How does a small helical protein hold a surface that is greasy in some places and charged in others? The site offers aromatic rings, a leucine and prolines for packing, but acidic side chains sit among them, and along one edge lies a loop with exposed backbone. A binder has to fill the nonpolar ground, answer the acids and meet that loop, all with one small scaffold. The target is a putative acetyltransferase from Candidatus Regiella insecticola. Nothing here has been measured in a laboratory: the structures are modelled, and each effect is called from the score a structure prediction model gives the interface.

Target sequence: MNAEEFKSYAHDSIKNYANSLLQGSAKKPADILREATDDFTSLLPYGINTTGHNLNVIVDAKSQERLGIVWYAIEPRESCHVLFIYDIDVVTNQRRKGIATRIINDLMAKITHPSILHVELSVFIHNKVAINLYKKLGFSPIEISALTMTMRKPIL

Starting binder: MPDPEKYMLAKRILRRLVERTKDMGGPFAGLYQQFKYLLQLAEKAERLRREGAPREEIERVYRRIDEFAAREFGISVEQFIEKWGGILNEPQ

Modelled complex:
Amino acid sequence: MNAEEFKSYAHDSIKNYANSLLQGSAKKPADILREATDDFTSLLPYGINTTGHNLNVIVDAKSQERLGIVWYAIEPRESCHVLFIYDIDVVTNQRRKGIATRIINDLMAKITHPSILHVELSVFIHNKVAINLYKKLGFSPIEISALTMTMRKPIL
Amino acid sequence: MPDPEKYMLAKRILRRLVERTKDMGGPFAGLYQQFKYLLQLAEKAERLRREGAPREEIERVYRRIDEFAAREFGISVEQFIEKWGGILNEPQ
Repeated sequence: MNAEEFKSYAHDSIKNYANSLLQGSAKKPADILREATDDFTSLLPYGINTTGHNLNVIVDAKSQERLGIVWYAIEPRESCHVLFIYDIDVVTNQRRKGIATRIINDLMAKITHPSILHVELSVFIHNKVAINLYKKLGFSPIEISALTMTMRKPIL
Repeated sequence: MPDPEKYMLAKRILRRLVERTKDMGGPFAGLYQQFKYLLQLAEKAERLRREGAPREEIERVYRRIDEFAAREFGISVEQFIEKWGGILNEPQ
């Protein structure tokens, strides 16, 4: 992901998150936007150059058409490391073509360090399409909250 | 030995941040996971201190907290407290 792509991605991510917070909130829109911006900056304090964070635009090798994005990092847990997928988003006109499945499988094939034992991600509970896809890929829920679910798959 | 009061304060802040972030969506769910891991480390350090564990073992956990905050947030634990300590003054 280059600097221009990252600026656009960051703007959209912050806007989408702030919009989700506005529903049912008594806070002012400017305060919500500021909080969303601060939270995004905390995730990527050096932006695209934040060490350990991988933000990749996925393109079709032949057509150069943009297929989506993936953001992942290797994160510590109590007794192991996990590949945590912060974001995986397939552009709307490319959905239901197995692109998300290919992205996840390609990431797992690249990750061979023996301390990295699982892939983890979070998904909104209402996103039944994504949950069903992840279940078919071998993910299982490990934590369920009011609005979100953390799912995990072993890396074999 | 590093100042244990600093890490005890950070722990209190982290408990509030974990609750605030546990239902974040999209990439912001990662922030919840980061705070949760730091909280686990801070709780481990406090438990080791209470149990009278060797000083070197406690200091190893403090270093992991320091290194994680520096790597993931680009800040020291002191800067973390300055940045987020205000959450302790907010109603739940």

In the starting model, binder helix 2 does most of the work. Its P27, F28, L31 and Y37 pack on the target, while K36 forms a salt bridge with the target's E143. On helix 1, binder R20 pairs with the target's D39. The loop residue D23 reaches the backbone of the target's A146, L147 and T148. Helices 3 and 4 add F68, F73 and W84 at the rim. This is the first baseline; each variant below is compared with the best design so far.

## Variant 1: positions 23, 33 and 72

What happens with D23→W, Q33→D and E72→M together? Loop residue D23 hydrogen-bonds to target backbone at A146 to T148. Q33, on helix 2, packs on the target's F84 and hydrogen-bonds to its T150. E72, on helix 3, hydrogen-bonds to the target's H53 but lies near its acidic E75.

Result: The variant is far inferior by the score, and the baseline stays. The model finds no reliable placement, so there are no new contacts to read. A bulky W in place of the small, polar D23 is one possible cause, but the three mutations are not separated.

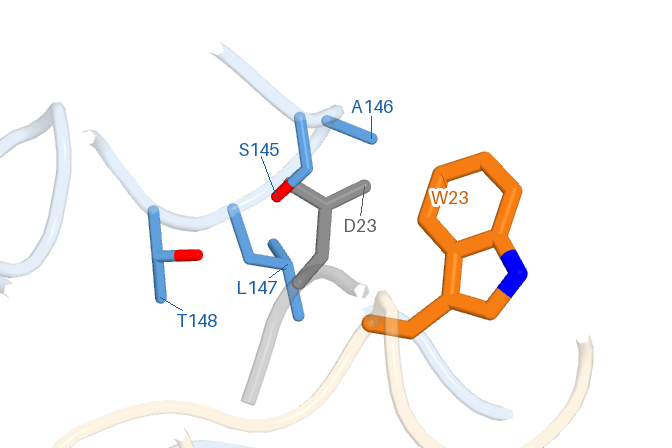
D23→W beside the target's S145, A146, L147 and T148, with the old side chain gray, the new one orange and the target residues blue. Dashes in these pictures mark polar contacts in a single prediction; the text follows the consensus of the predictions, so the two can differ.

## Variant 2: positions 23 and 32

Does the interface need the polar groups of D23 and Y32? D23→G removes the side chain that meets the target's loop backbone. Y32→F, on helix 2, removes the hydroxyl from a ring that packs on and hydrogen-bonds to the target's E143.

Result: The pair is predicted to be tolerated, with no real change, and the baseline stays. G23 keeps a hydrogen bond to the target's T148 through its own backbone, and F32 still packs on E143. Binder Q33 now hydrogen-bonds to E143, which may help to offset the loss.

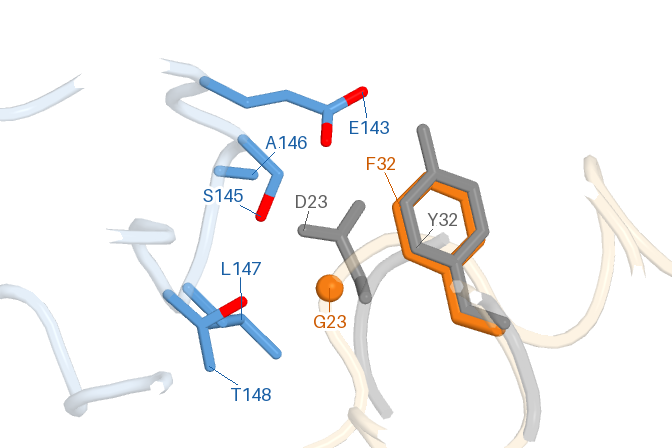
D23→G and Y32→F near the target's E143, S145, A146, L147 and T148.

## Variant 3: positions 33 and 74

Can a positive charge and a longer loop side chain add grip? Q33→K changes the helix 2 residue that touches the target's F84 and T150. G74→M changes a loop glycine that only grazes the target's P45 and Y46.

Result: The variant is predicted to be harmless, neither better nor worse, so it is not carried forward. K33 gains salt bridges with the target's E120 and E143, and M74 packs on P45 and Y46. The added contacts bring no predicted gain, and they do not show why.

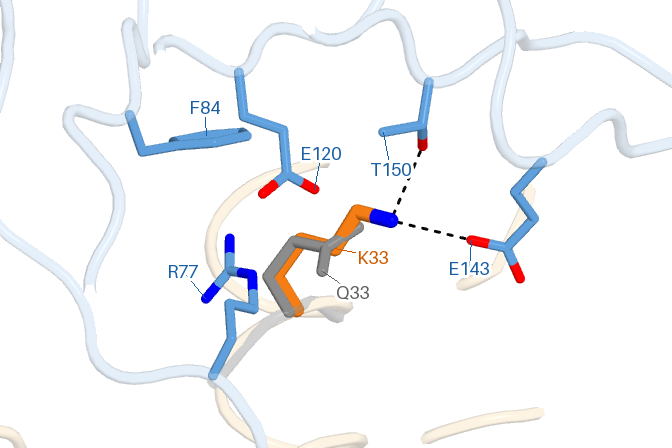
Q33→K among the target's R77, F84, E120, E143 and T150.

## Variant 4: positions 20, 27 and 72

What if charge is reversed on helix 1 and introduced on helix 2? R20→E replaces the partner of the target's D39. P27→E replaces a proline packed on the target's W71, Y86 and D87. E72→L removes the helix 3 acid near the target's E75.

Result: The variant is much less likely to bind, by the model, and the baseline stays. No dependable placement emerges. Acidic residues at 20 and 27 would face the target's D39 and D87, so charge repulsion is a plausible reason, though the mutations were made together.

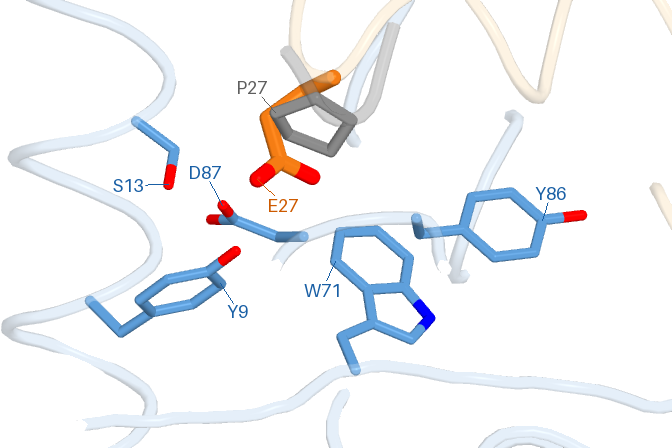
P27→E laid onto the earlier design's pose, near the target's Y9, S13, W71, Y86 and D87.

## Variant 5: positions 28 and 72

Would two larger aromatic side chains suit this surface? F28→Y adds a hydroxyl to the helix 2 ring that packs on the target's Y17, D39, F40 and L43. E72→W replaces the helix 3 acid beside the target's E75 with a broad ring.

Result: The variant is predicted to bind better and becomes the baseline. Y28 packs on Y17, A36, D39 and F40, and its side chain hydrogen-bonds to the backbone of A36. W72 packs on the target's H53, A73 and E75. Removing a like charge near E75 may help, but the gain belongs to the pair.

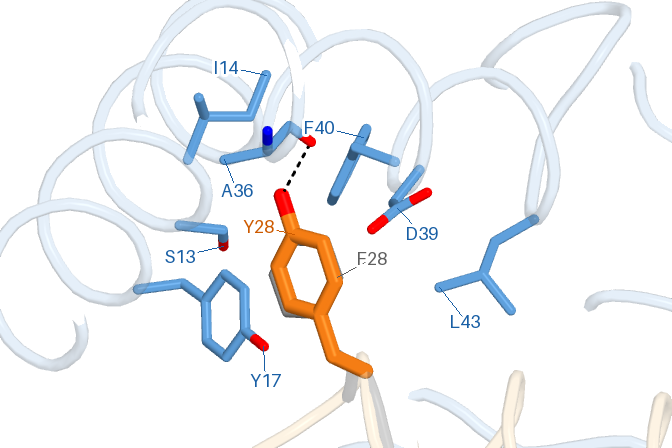
F28→Y among the target's S13, I14, Y17, A36, D39, F40 and L43.

## Variant 6: positions 22 and 23

How much does the turn after helix 1 depend on its charges? K22→D reverses the charge of a residue whose backbone hydrogen-bonds to the target's T148. D23→A removes the neighboring side chain's hydrogen bonds to the target's loop.

Result: The variant is inferior by the score, and the baseline stays. D22 makes backbone hydrogen bonds to S145 and T148, while A23 keeps only packing on L147. D23→G also gave up the side-chain bonds and was tolerated in its pairing, so their loss alone is a weak explanation. The charge reversal at 22 may matter more.

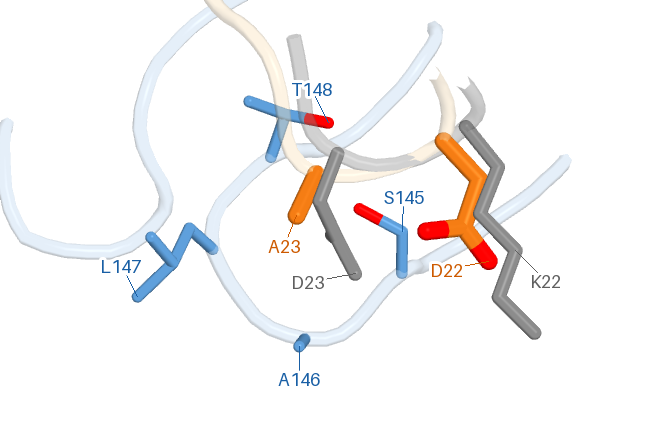
K22→D and D23→A at the target's S145, A146, L147 and T148.

## Variant 7: positions 31, 32 and 73

Can arginines replace helix 2 packing? L31→R alters the leucine set against the target's D39 and L43. Y32→R alters the ring at the target's E143. F73→S, on helix 3, shrinks a side chain packed on the target's S42.

Result: The variant is predicted to be severely damaging, and the baseline stays. R32 does form a salt bridge with E143, but R31 packs on S42 and L43 rather than D39, S73 only grazes P45, and binder R20 loses its salt bridge with D39. Putting a charge where L31 meets nonpolar L43 is a likely cost, not an isolated one.

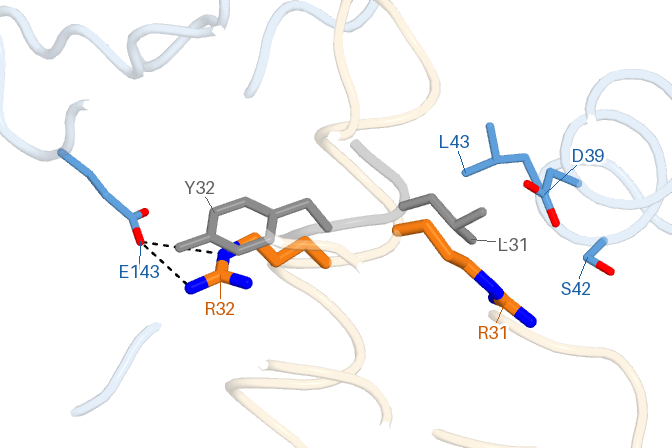
L31→R and Y32→R near the target's D39, S42, L43 and E143.

## Variant 8: positions 23, 25 and 31

Are gentler substitutions easier to absorb? D23→S shortens the loop side chain at the target's A146 to T148. G25→N adds bulk to a loop glycine near the target's Y17 and F124. L31→M keeps a nonpolar side chain against D39 and L43.

Result: The variant is predicted to bind worse, and the baseline stays. S23 retains packing on L147 but not the hydrogen bonds, N25 packs on Y17, and M31 holds both old contacts. Binder F73 also loses its packing on S42. These contacts do not single out a cause.

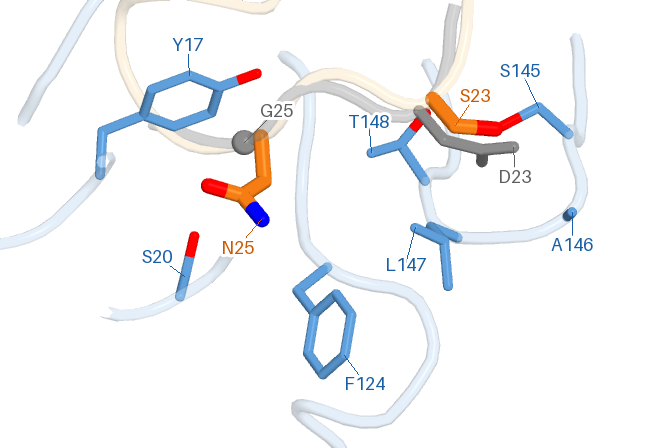
D23→S and G25→N around the target's Y17, S20, F124, S145, A146, L147 and T148.

## Variant 9: positions 20 and 31

What becomes of the acidic patch if the binder offers no positive charge there? R20→A removes the helix 1 side chain that now forms salt bridges with the target's E35 and D39. L31→D puts an acid where leucine packs on D39 and L43.

Result: The variant is far less likely to bind, by the model, and the baseline stays. Again no trustworthy placement results. Losing a positive charge and adding a negative one near D39 plausibly work in the same harmful direction.

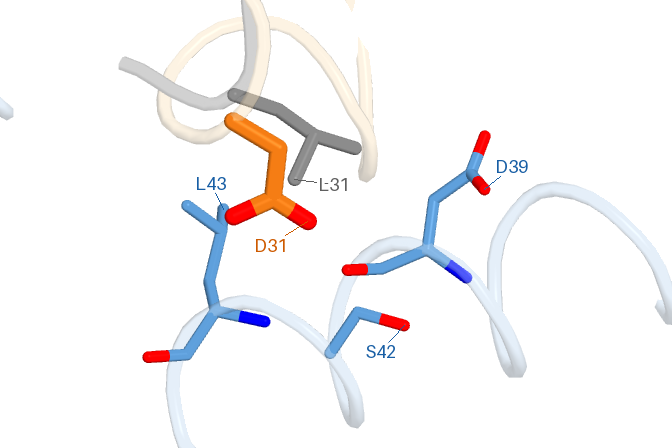
L31→D laid onto the earlier design's pose, near the target's D39, S42 and L43.

## Variant 10: positions 29, 36 and 68

Can a new ring on helix 2 pay for changes elsewhere? A29→Y enlarges a residue that only brushes the target's F84 and S122. K36→D reverses the charge facing the target's E143. F68→K, on helix 3, replaces a ring packed on P76.

Result: The variant is predicted to be harmful, and the baseline stays. Y29 packs on F84 and S122 and hydrogen-bonds to T150, yet D36 has no steady contact and K68 merely grazes P76. The lost salt bridge with E143 is a reasonable suspect.

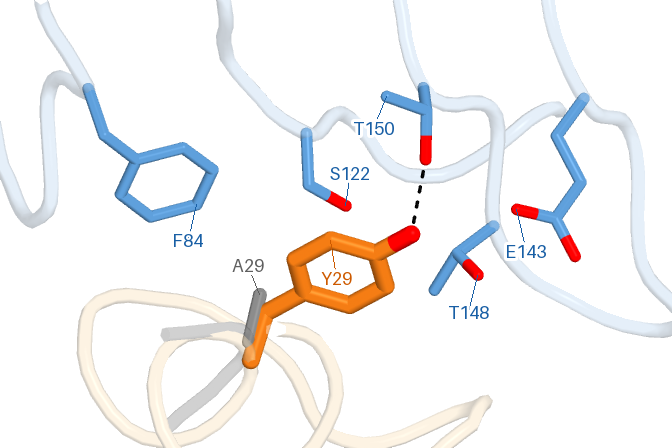
A29→Y among the target's F84, S122, E143, T148 and T150.

## Variant 11: positions 34 and 74

What do a helix 2 lysine and a small loop side chain offer? Q34→K changes a residue hydrogen-bonded to the target's Y86. G74→A adds one methyl group near the target's P45 and Y46.

Result: The variant is superior by the score and becomes the baseline. K34 keeps the bond to Y86, packs on L43 and forms a salt bridge with E75, while A74 packs on P45 and Y46. Opposite charge at E75 and modest nonpolar contact at 74 could both help; the pair does not divide the credit.

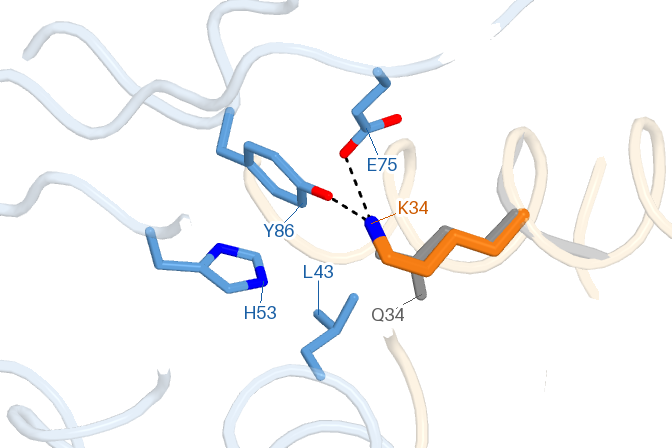
Q34→K near the target's L43, H53, E75 and Y86.

## Variant 12: positions 22, 34 and 68

Does the new lysine have to stay? K34→Q restores the original residue, giving up the contacts with the target's L43 and E75. K22→R changes the helix 1 residue whose backbone meets T148. F68→Q removes the helix 3 ring packed on P76.

Result: The variant is predicted to be advantageous and becomes the baseline. R22 keeps its backbone bond, packs on S145 and forms a salt bridge with E143. Q34 still bonds to Y86. Q68 scarcely meets P76, but binder W72 now packs there and hydrogen-bonds to E75. The R22 salt bridge is a likely contributor, not a proven one.

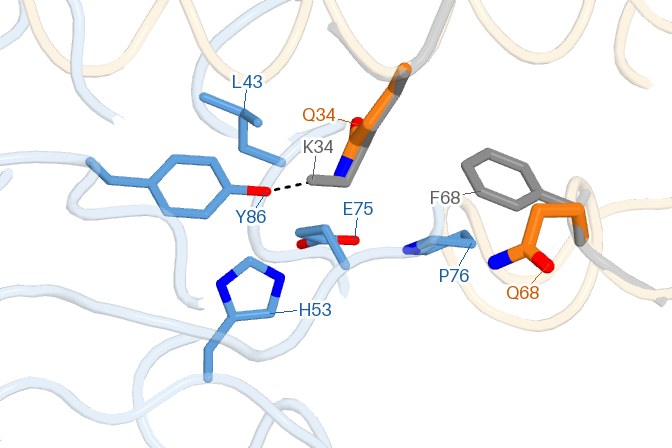
K34→Q and F68→Q near the target's L43, H53, E75, P76 and Y86.

## Variant 13: positions 24, 37 and 90

Which details at the edges are negotiable? M24→L changes a loop residue lightly touching the target's Y17, D39 and F124. Y37→F removes a hydroxyl from a helix 2 ring packed on P76 and R77. E90→R reverses a loop charge that pairs with the target's K27 but sits near its E35.

Result: The variant is predicted to be tolerated, at about the baseline's level, and is not carried forward. L24 packs on the target's L21, and F37 keeps both contacts. R90 pairs with E35 but now crowds K27, so one charge match is traded for another.

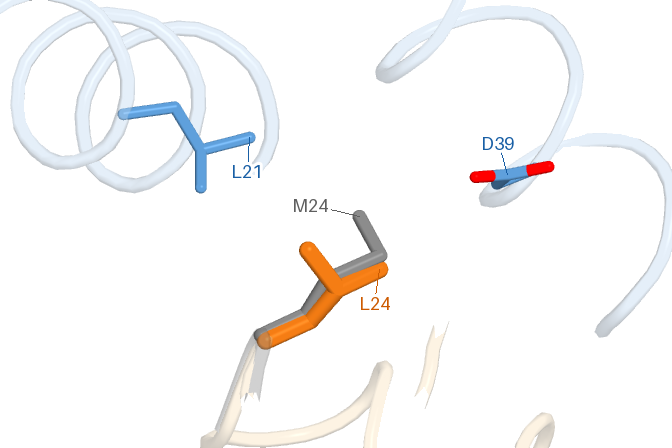
M24→L near the target's L21 and D39.

## Variant 14: positions 37 and 68

Does position 37 need a ring? Y37→Q removes the one packed on the target's P76 and R77. Q68→F restores the original helix 3 phenylalanine where glutamine barely meets P76.

Result: The variant is predicted to bind worse, and the baseline stays. Q37 keeps R77 but loses P76, F68 still only skims P76, and binder W72 loses its hydrogen bond to E75. Since Y37→F was tolerated, a missing ring is a fair inference, though Q68→F may contribute.

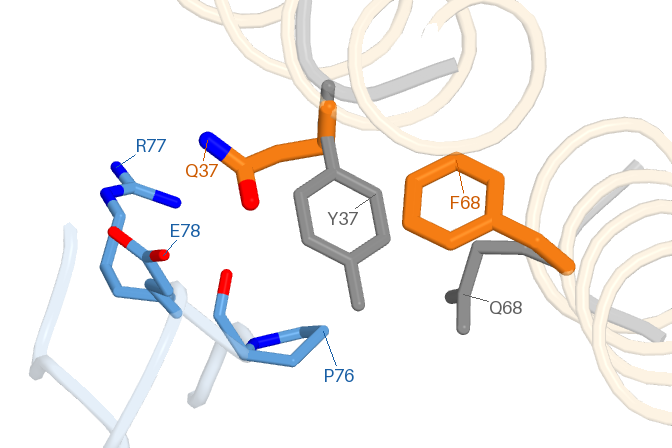
Y37→Q and Q68→F near the target's P76, R77 and E78.

## Variant 15: positions 27 and 28

Can flexible aliphatic side chains start helix 2 instead? P27→L replaces the proline on the target's W71 and D87. Y28→I replaces the ring on Y17, A36, D39 and F40, along with its bond to the A36 backbone.

Result: The variant is inferior by the score, and the baseline stays. L27 touches more of the target, adding S13 and F40, but I28 reaches only Y17 and D39, and binder R22 loses its salt bridge with E143. Loss of the aromatic ring at 28 may outweigh L27's extra contacts.

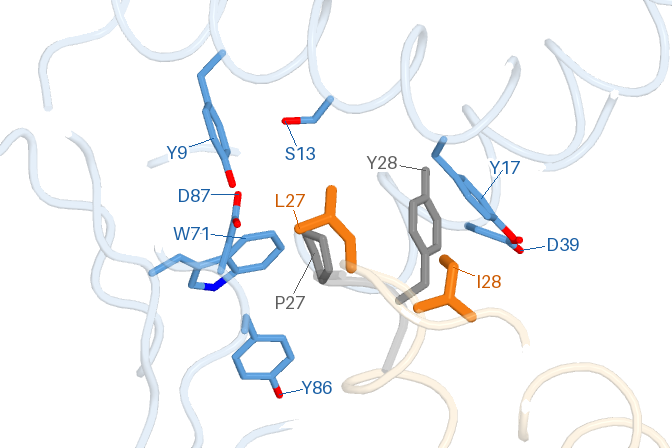
P27→L and Y28→I among the target's Y9, S13, Y17, D39, W71, Y86 and D87.

## Variant 16: positions 23 and 28

Is it the hydroxyl at 28 that counts, or the ring? Y28→F keeps the ring but gives up the bond to the target's A36 backbone. D23→N keeps a polar side chain at the target's loop while removing its charge.

Result: The variant is predicted to be harmless, about equal to the baseline, which stays. F28 still packs on Y17, D39 and F40. N23 bonds to S145 and to the backbone of A146 and L147. The ring therefore looks more important than the hydroxyl, within the limits of a paired test.

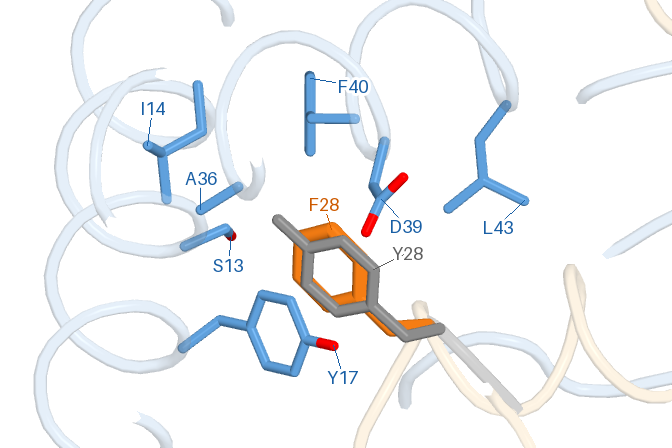
Y28→F among the target's S13, I14, Y17, A36, D39, F40 and L43.

## Variant 17: positions 20, 27 and 31

How exactly must three central residues be matched? R20→W removes the charge paired with the target's E35 and D39. P27→S shrinks the proline on W71 and D87. L31→I reshapes the side chain on D39 and L43.

Result: The variant is predicted to be damaging, and the baseline stays. W20 finds no steady contact, S27 keeps W71 alone, and I31 holds both of its contacts. Losing the positive charge beside two acids is the simplest explanation, but P27→S may share the cost.

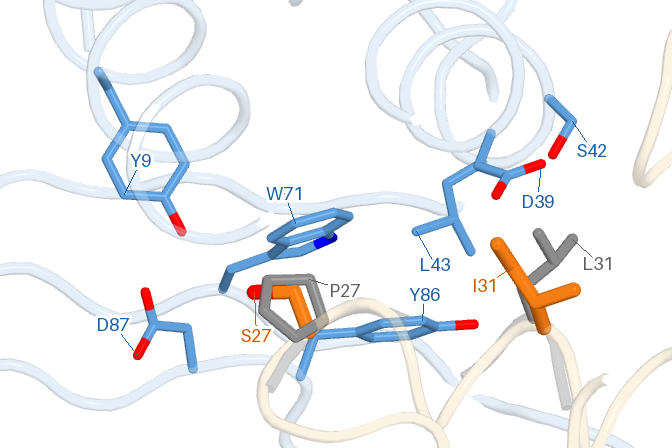
P27→S and L31→I near the target's Y9, D39, S42, L43, W71, Y86 and D87.

## The best design

The baseline set by variant 12 is the overall best, and it is predicted to bind far better than the start. It carries K22→R, F28→Y, F68→Q, E72→W and G74→A.

Final binder: MPDPEKYMLAKRILRRLVERTRDMGGPYAGLYQQFKYLLQLAEKAERLRREGAPREEIERVYRRIDEQAARWFAISVEQFIEKWGGILNEPQ

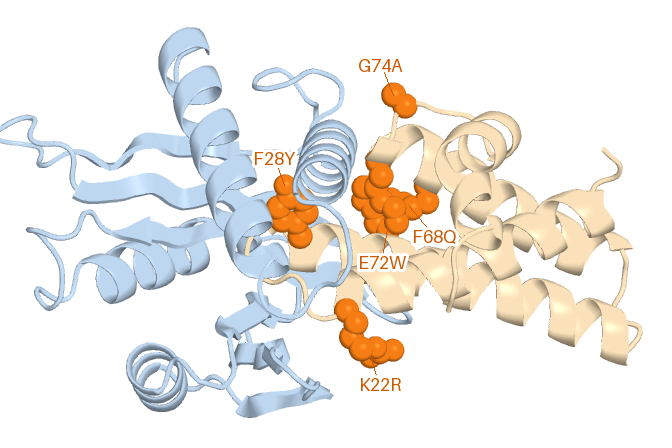
The whole final complex, with the target pale blue, the binder pale orange and the side chains that differ from the start shown as orange spheres.

## What this target wants from a binder

The predictions favor a positive charge at binder position 20, facing the target's E35 and D39; every variant without R20 scores worse, though always with other mutations present. Positive charge also suits 22 and 36, near the target's E143, and acids there appear only in weaker variants.

Helix 2 needs nonpolar side chains of the right shape. P27 and L31 are best left alone: all replacements fall in losing combinations, including the mild L31→M and L31→I. Positions 28 and 37 favor aromatic rings, with or without a hydroxyl. Position 32 accepts Y or F. At 34, both Q and K occur in improved designs, so the lysine's extra salt bridge is not essential.

On helix 3, W72 arrives with a gain and stays in the best design, but it is never tested alone. Small A74 accompanies another gain, while the larger M74 adds none. Position 68 does not seem to need a ring.

The loop position 23 is more forgiving than its hydrogen bonds suggest: G and N are tolerated, while W, A and S appear only in losing combinations. Above all, the predictions advise against acids facing the target's acids and against charge in the packed core of helix 2. More contacts alone do not promise a better predicted binder.